# Side-chain variation in a minibinder against an AsnC-family regulator

A surface that mixes aliphatic side chains with hydroxyls, a carboxylate and exposed backbone poses a chemical problem: a binder must cover the nonpolar groups without leaving the polar ones unpaired. The site examined here, formed by helix, strand and loop residues of a putative AsnC-family transcriptional regulator from Gammaproteobacteria, was of this kind.

Target sequence: MISEKDEELLSILRCNARASVSDIARALNVSRTAIQNRINKLESNGVIKSYSVELGSNYSKHLITINVSLKVKPNLREQICITLRKTHQISHIYSISGEYDLLIVLQIQSLKHLSAILDHICNLDGVERTNSSIILDAIFER

Starting minibinder, 85 residues: SPEQERALNLAIELARVVGRVGRKGPDVTKEEIRRLIDVGRRFLRAYAEYKRSGVKSEKADELLEFAEEELPKALRLVEEILRAN

Computed backbone of the complex, before any changes:
Amino acid sequence: MISEKDEELLSILRCNARASVSDIARALNVSRTAIQNRINKLESNGVIKSYSVELGSNYSKHLITINVSLKVKPNLREQICITLRKTHQISHIYSISGEYDLLIVLQIQSLKHLSAILDHICNLDGVERTNSSIILDAIFER
Amino acid sequence: SPEQERALNLAIELARVVGRVGRKGPDVTKEEIRRLIDVGRRFLRAYAEYKRSGVKSEKADELLEFAEEELPKALRLVEEILRAN
């Protein structure tokens, strides 16, 4: 159960993960010790899973992202997911509703492997149809 | 743009077909060779139309240029396979 104070703390950290305990304590009108204890609790119970960095477009502009939707035979779905998990260029696999069953996100830094990766995915036993879309630009991200 | 979308879709399809030819090597079928030639020809036409459209997109251009460079390599591989048989 997440308290209102915990929600406020998380909101501050999501906007600035480098906010000091002192600044957060001041913003929420509680002691620094209370903030540190709340952070420790949120980390230990998994509400805060990890800390990471978002890389700017100047650094990541060569990263090519391709969304691939798969229509798969139901009895081979699990095996397909196990096999796809071994492909390190796949950053995400989603179960989706609609015409397709799975959505995978490919993130590659070099096109030299693209042909082999696409052929591998499309030739997996049980993959009936695929649809691929390259992400050309992030118009905005929140 | 319709030109950009058509060229990109064909570039992705071409990459797929090139991958299959590379994987199968000597086992590539005549139908797969025909598909490579057809997709390649349609890609080059669509890419020319895209270039004439004047639309600029760094990410699109990167993929399209890659596909243009890979097509002749794949066709040479196919020629070598056919000559050996």
């Amino acid at each position: 159960m997440i308290s209102e104070k915990d929600e406020e703390l998380l909101s501050i950290l999501r906007c600035n993960a480098r906010a000091s305990v002192s600044d957060i304590a001041r913003a929420l009108n509680v002691s620094r010790t209370a903030i540190q204890n709340r952070i420790n609790k949120l980390e230990s119970n998994g509400v805060i899973k990890s800390y990471s960095v978002e890389l700017g477009s100047n650094y990541s502009k060569h990263l090519i992202t391709i969304n691939v939707s798969l229509k798969v035979k139901p009895n081979l779905r699990e095996q397909i997911c196990i096999t796809l998990r071994k492909t390190h260029q796949i950053s995400h696999i989603y179960s989706i509703s609609g015409e397709y069953d799975l959505l995978i996100v490919l993130q590659i830094q070099s096109l030299k492997h693209l042909s082999a990766i696409l052929d591998h995915i499309c030739n997996l036993d049980g993959v009936e149809r695929t649809n691929s879309s390259i992400i050309l630009d992030a118009i905005f991200e929140r | 743009s319709p030109e950009q979308e058509r060229a990109l879709n064909l570039a992705i399809e071409l990459a797929r077909v090139v991958g299959r030819v590379g994987r199968k090597g000597p086992d590539v079928t005549k139908e797969e060779i025909r598909r490579l030639i057809d997709v390649g020809r349609r890609f080059l036409r669509a890419y020319a139309e895209y270039k004439r459209s004047g639309v600029k997109s760094e990410k699109a251009d990167e993929l399209l240029e890659f596909a243009e460079e890979e097509l002749p390599k794949a066709l040479r591989l196919v020629e070598e396979i056919l000559r050996a048989n």

All structures and binding outcomes described here came from computation, and none was measured. Each design was compared with its parent, the best design up to that point.

## K59L

K59, in binder helix 3, hydrogen-bonded to the backbone of target K61 and L63 and rested against L136. For K59L, predicted binding was lower. No reliable pose emerged, but leucine cannot make those side-chain hydrogen bonds, which may explain the loss.

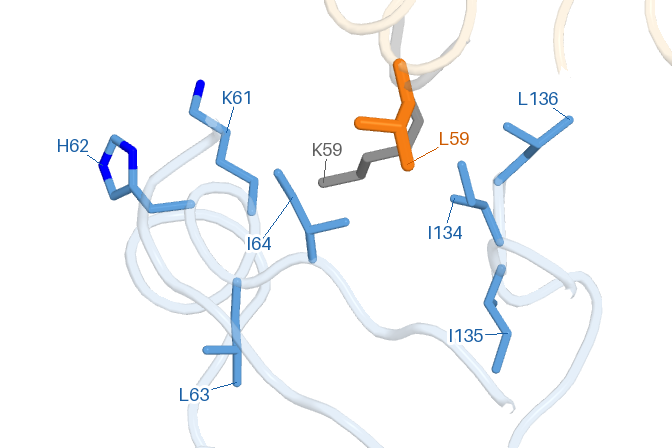
K59L near target K61, L63 and L136, with the old side chain gray, the new one orange and target residues blue. Each close-up shows one of several predicted models, with close polar atoms joined by dashes; the discussion ignores those that don't recur across predictions.

## A15K/K59L

This design paired K59L with a mutation of A15 in helix 1, which touched target L114 and bonded through its backbone to S115. The variant was predicted to bind far less tightly than the parent, and its placement was uncertain. Since it fared worse than K59L alone, lysine probably added a penalty, perhaps by forcing a long, charged chain against target L114.

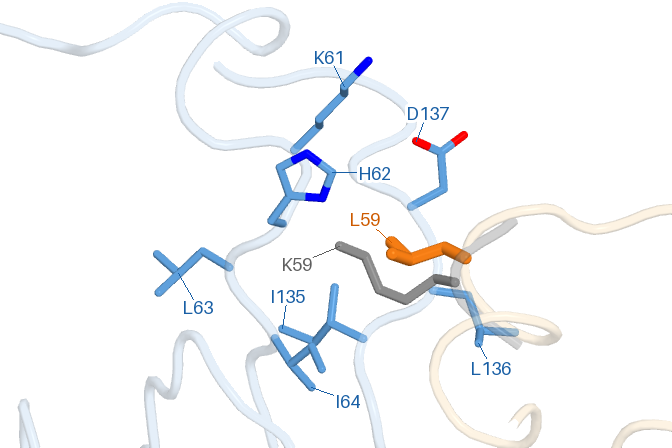
K59L beside target K61, L63 and L136, with the variant laid onto the parent's pose.

## V18H/L63W

Binder V18 grazed target S115, while binder L63 lay against target I134. In the model, V18H/L63W appeared to compromise binding severely. The complex was not confidently defined; either larger ring might have crowded the interface, but their effects could not be separated.

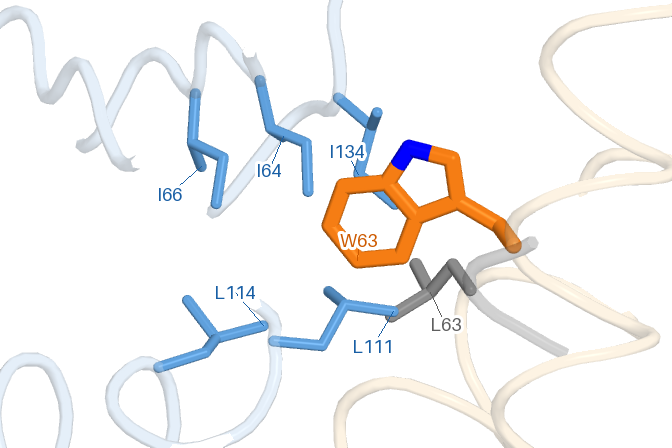
Binder L63W among target I64, I66 and I134.

## E62F

Binder E62 made only marginal contact with target I64 and L111. With E62F, the binder was expected to bind less tightly. Those nonpolar neighbors might have suited phenylalanine, and without a dependable pose the decline went unexplained.

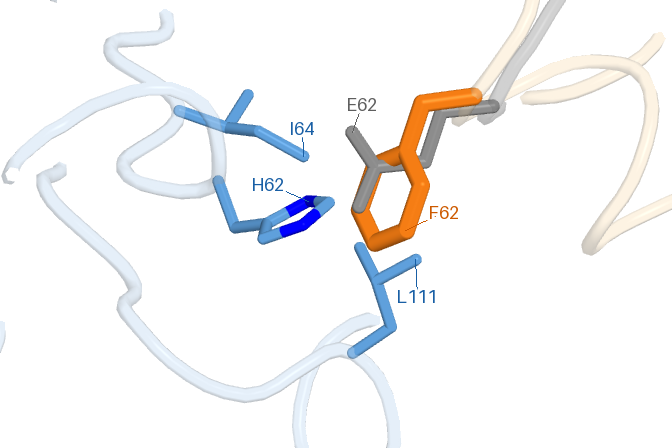
E62F near target H62, I64 and L111.

## F66Y

F66, in binder helix 3, leaned on target L111 and K112. With F66Y, the model suggested that the binder might well bind more avidly, and this design became the parent. Tyrosine packed against target L111 and L114 and hydrogen-bonded to the backbone of L111 and S115 and to the S115 side chain. The added hydroxyl probably anchored the ring, outweighing a lost contact between binder A15 and target L114.

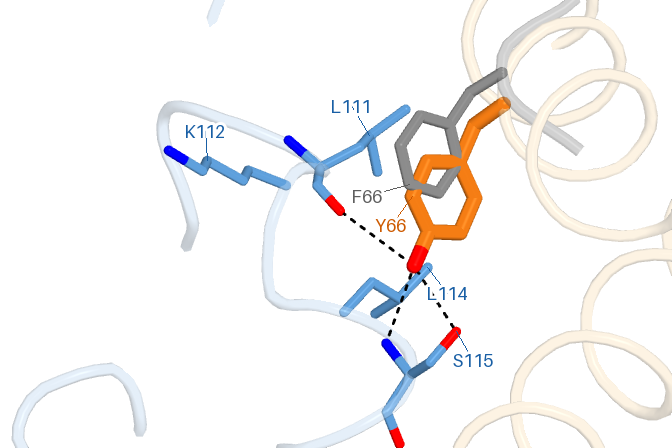
F66Y beside target L111, K112, L114 and S115.

## Y66D

Aspartate next replaced that tyrosine, which engaged target L111, L114 and S115. Where Y66D was made, predicted affinity slipped. No trustworthy pose was found; aspartate was presumably too short and polar to substitute for an aromatic ring.

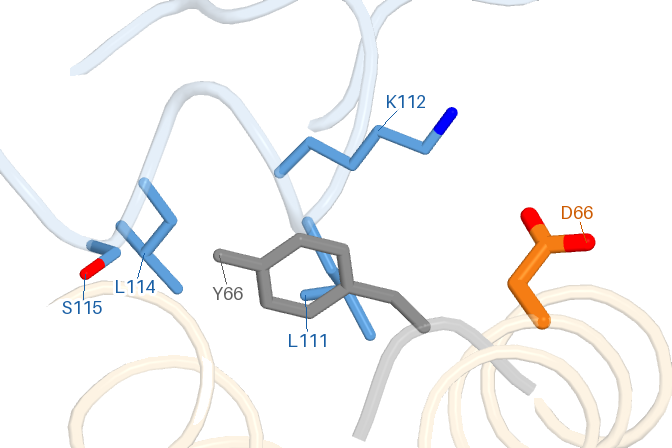
Y66D facing target L111, L114 and S115.

## I12F

I12, in binder helix 1, rested on target strand residue S132. For I12F, computed binding was far higher, and the mutation was carried forward with F66Y. Phenylalanine reached target I66, L118, S132, S133 and I134, apparently filling a largely nonpolar space between helix and strands.

Elsewhere, binder A15 traded its hydrogen bond to target S115 for packing, binder K59 met target I64, and binder R23 replaced R20 in bonding to target N123. Binder R16 lost a hydrogen bond to target T130.

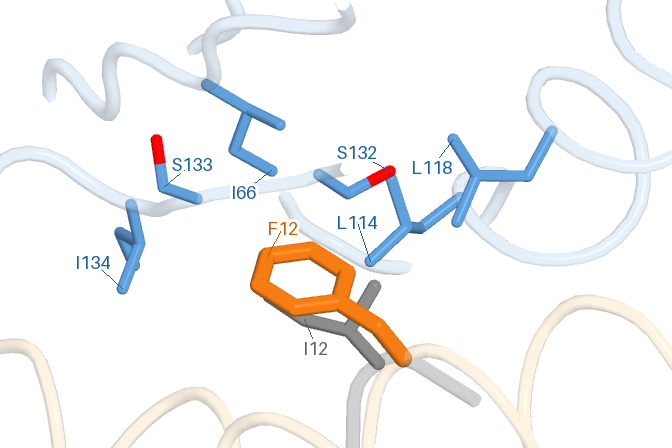
I12F among target I66, L118, S132, S133 and I134.

## F12Y

F12Y added a hydroxyl to the ring lying among target I66, L118 and S132 to I134. This variant was predicted to bind much less tightly than the parent. Tyrosine hydrogen-bonded to target S132 but left S133 and I134, and the pose shifted. Despite some new contacts, binder L8 lost target I134 and binder R16 lost target C122. Accommodating the hydroxyl probably displaced helix 1.

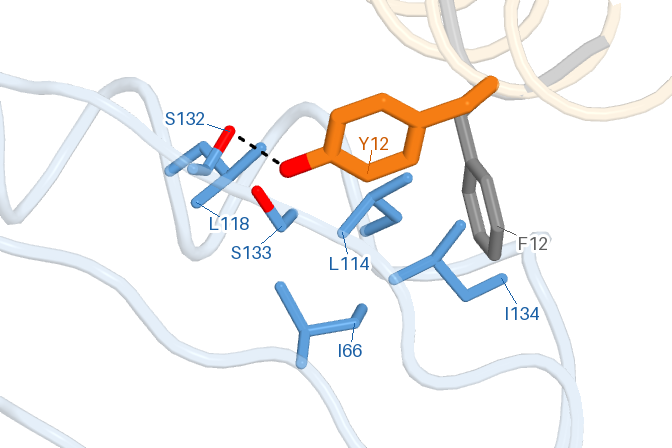
F12Y near target I66, L118 and S132, with the parent laid onto the new pose.

## V18H

In the parent, binder V18 now sat against target S115. In the calculation, V18H alone appeared to compromise binding. Histidine scarcely reached that serine, and binder A15 exchanged its packing there for a backbone hydrogen bond. The compact valine seemed the better fit.

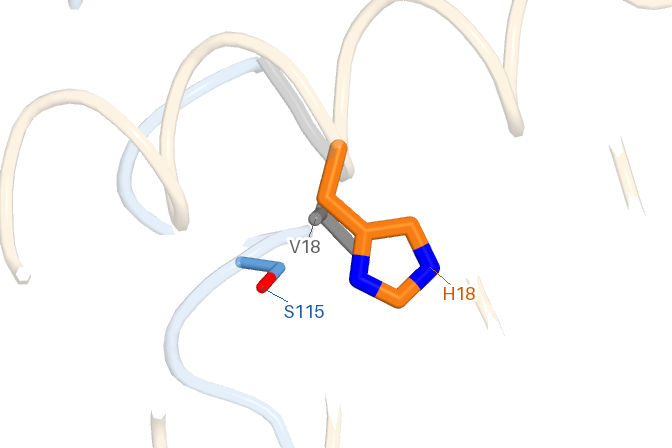
V18H opposite target S115.

## E70V

E70, in binder helix 3, only brushed target S115. With E70V, the binder was expected to bind far less tightly. It could not be placed reliably, and so faint an original contact did not account for so large a loss.

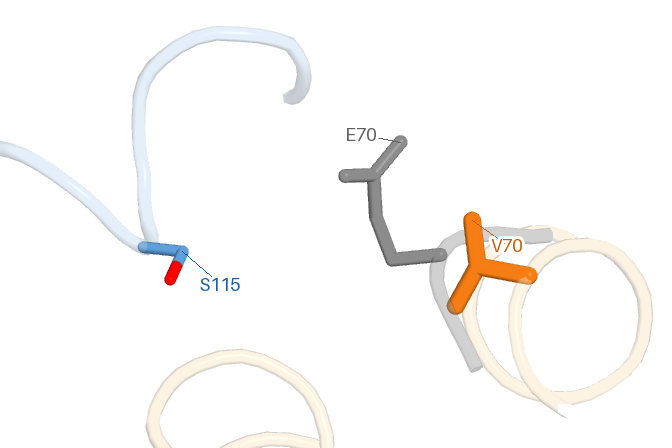
E70V near target S115.

## F12A

F12A removed the binder ring that spanned target I66, L118 and S132 to I134. By prediction, the binder might well bind far less avidly. No convincing pose remained, consistent with a methyl group leaving that space empty.

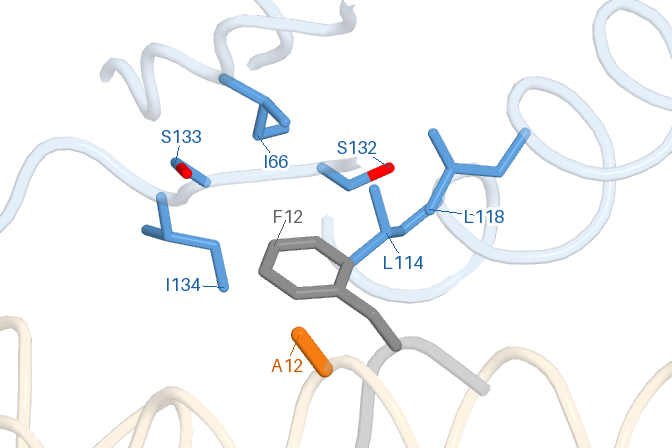
F12A among target I66, L118 and I134.

## Y66D alongside I12F

Y66D was repeated on the parent carrying F12, where Y66 contacted target L111, K112 and L114 and hydrogen-bonded to S115. Here, modelled affinity fell steeply. The pose was again uncertain, and the result suggested that F12 could not compensate for losing the helix 3 ring.

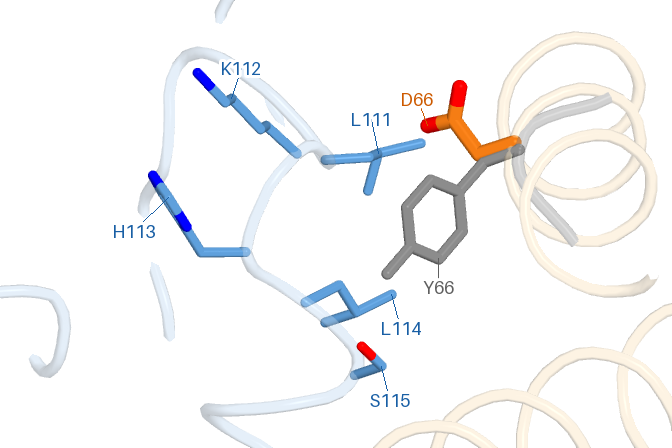
Y66D beside target L111, K112, L114 and S115, with the variant laid onto the parent's pose.

## L8I/R20T

Binder L8 lay against target I134 and L136, while binder R20 skimmed target D119 and N123. For L8I/R20T, predicted binding was higher, and both mutations entered the parent. Isoleucine kept the same partners and threonine hydrogen-bonded to target D119, although binder R23 lost its bond to target N123. The new bond, a better aliphatic fit, or both could have been responsible.

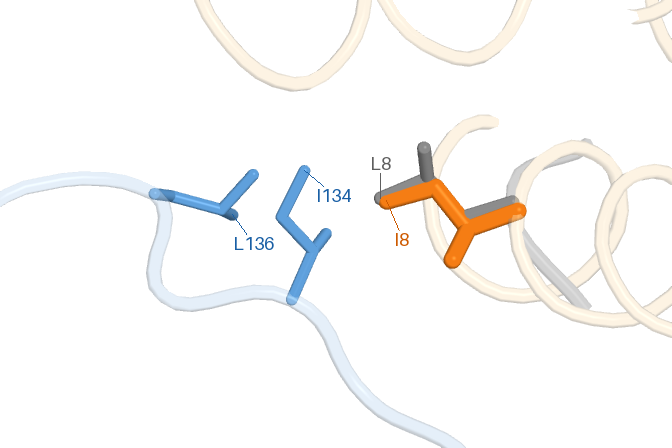
L8I against target I134 and L136.

## A15V

Binder A15 rested on target S115. The A15V variant was expected to bind about as well as the parent, so alanine was kept. Valine also reached target L114, and binder Y66 gained hydrogen bonds to the backbone of target L111 and K112. The position apparently tolerated modest nonpolar bulk without profiting from it.

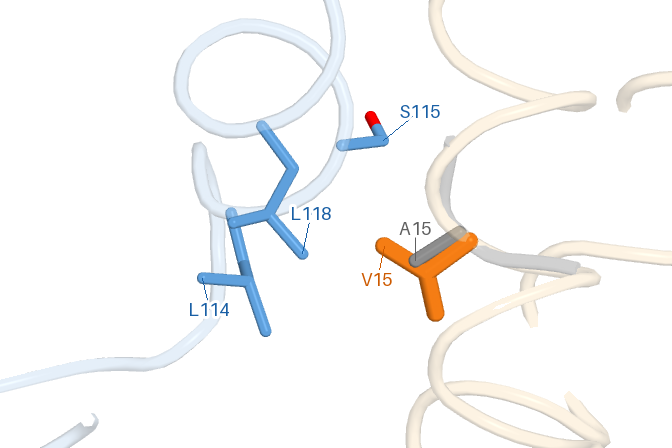
A15V near target L114, S115 and L118.

## G19T/K59D

Binder G19 lay just within reach of target S115, A116 and D119, and binder K59 contacted target I64 and L136. In the model, G19T/K59D appeared to weaken binding greatly, with no reliable pose. Crowding by threonine and the shorter, oppositely charged aspartate were both plausible causes, but neither was isolated.

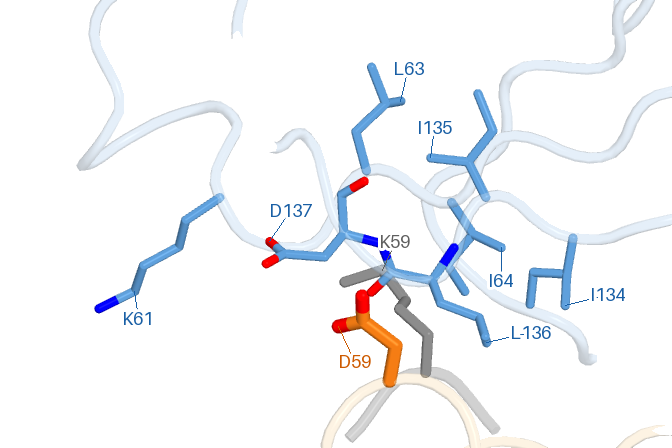
K59D near target K61, I64 and L136, with the variant laid onto the parent's pose.

## G19S

This design changed only the glycine facing target S115, A116 and D119. With G19S, the binder was expected to bind much less tightly. Serine hydrogen-bonded to target D119 and the S115 backbone, yet packing was lost between binder V18 and target S115 and between binder R23 and target D119. Even a small side chain may have hindered the close approach of the helices.

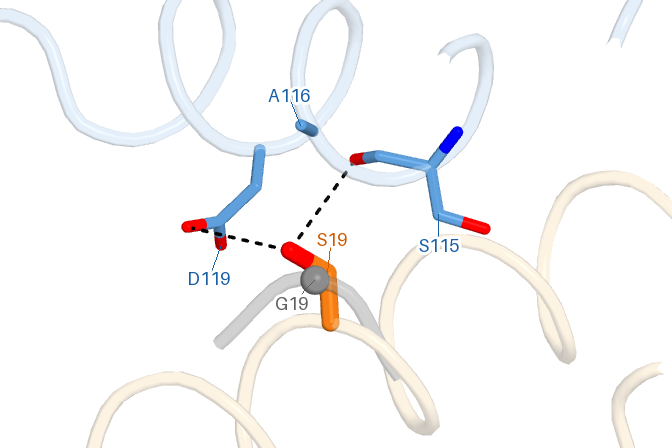
G19S facing target S115, A116 and D119.

## N9Y

Binder N9 had only a glancing contact with target S132. With N9Y, the prediction was that the binder might well bind just as before, and the mutation was not retained. Tyrosine found no consistent partner, suggesting a peripheral position.

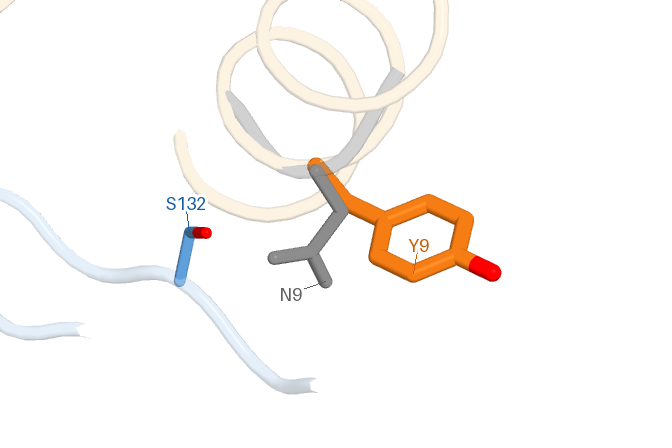
N9Y near target S132.

## L8I/I12F/R20T/F66Y

The best design combined these four mutations. It had a confidently modelled interface and was predicted to bind far better than the start.

Final sequence: SPEQERAINLAFELARVVGTVGRKGPDVTKEEIRRLIDVGRRFLRAYAEYKRSGVKSEKADELLEYAEEELPKALRLVEEILRAN

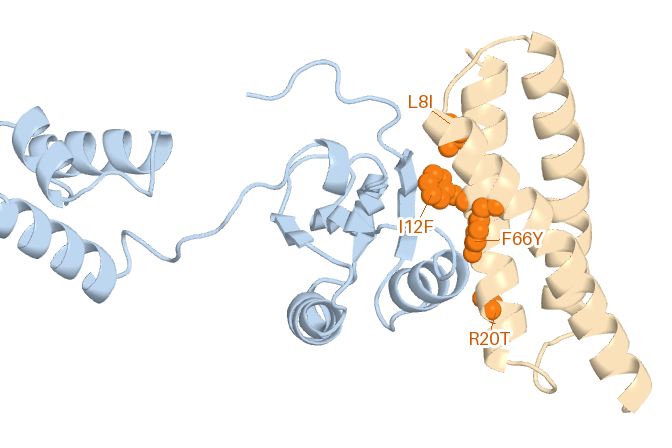
The final complex, with the target pale blue, the binder pale orange and the L8I, I12F, R20T and F66Y side chains as orange spheres.

The predictions favored two aromatic anchors on the binder: phenylalanine at position 12, among target I66, L118 and I134, and tyrosine at 66, covering target L111 and L114 while bonding to S115. Around them, aliphatic binder residues at 8 and 63 met target I134, lysine at 59 lay along target I64 and L136, and arginine at 16 covered target L118 and C122. Target D119 took a salt bridge from binder R23 and a hydrogen bond from binder T20, which was tested only together with I8.

Facing the target helix, the predictions preferred small binder residues: alanine or valine at 15, valine at 18 and glycine at 19. They disfavored adding a hydroxyl or removing the ring at 12, placing aspartate at 66, and making the nonpolar replacements tried at binder K59, E62 and E70. They also argued against adding hydrogen bonds at the expense of neighboring packing.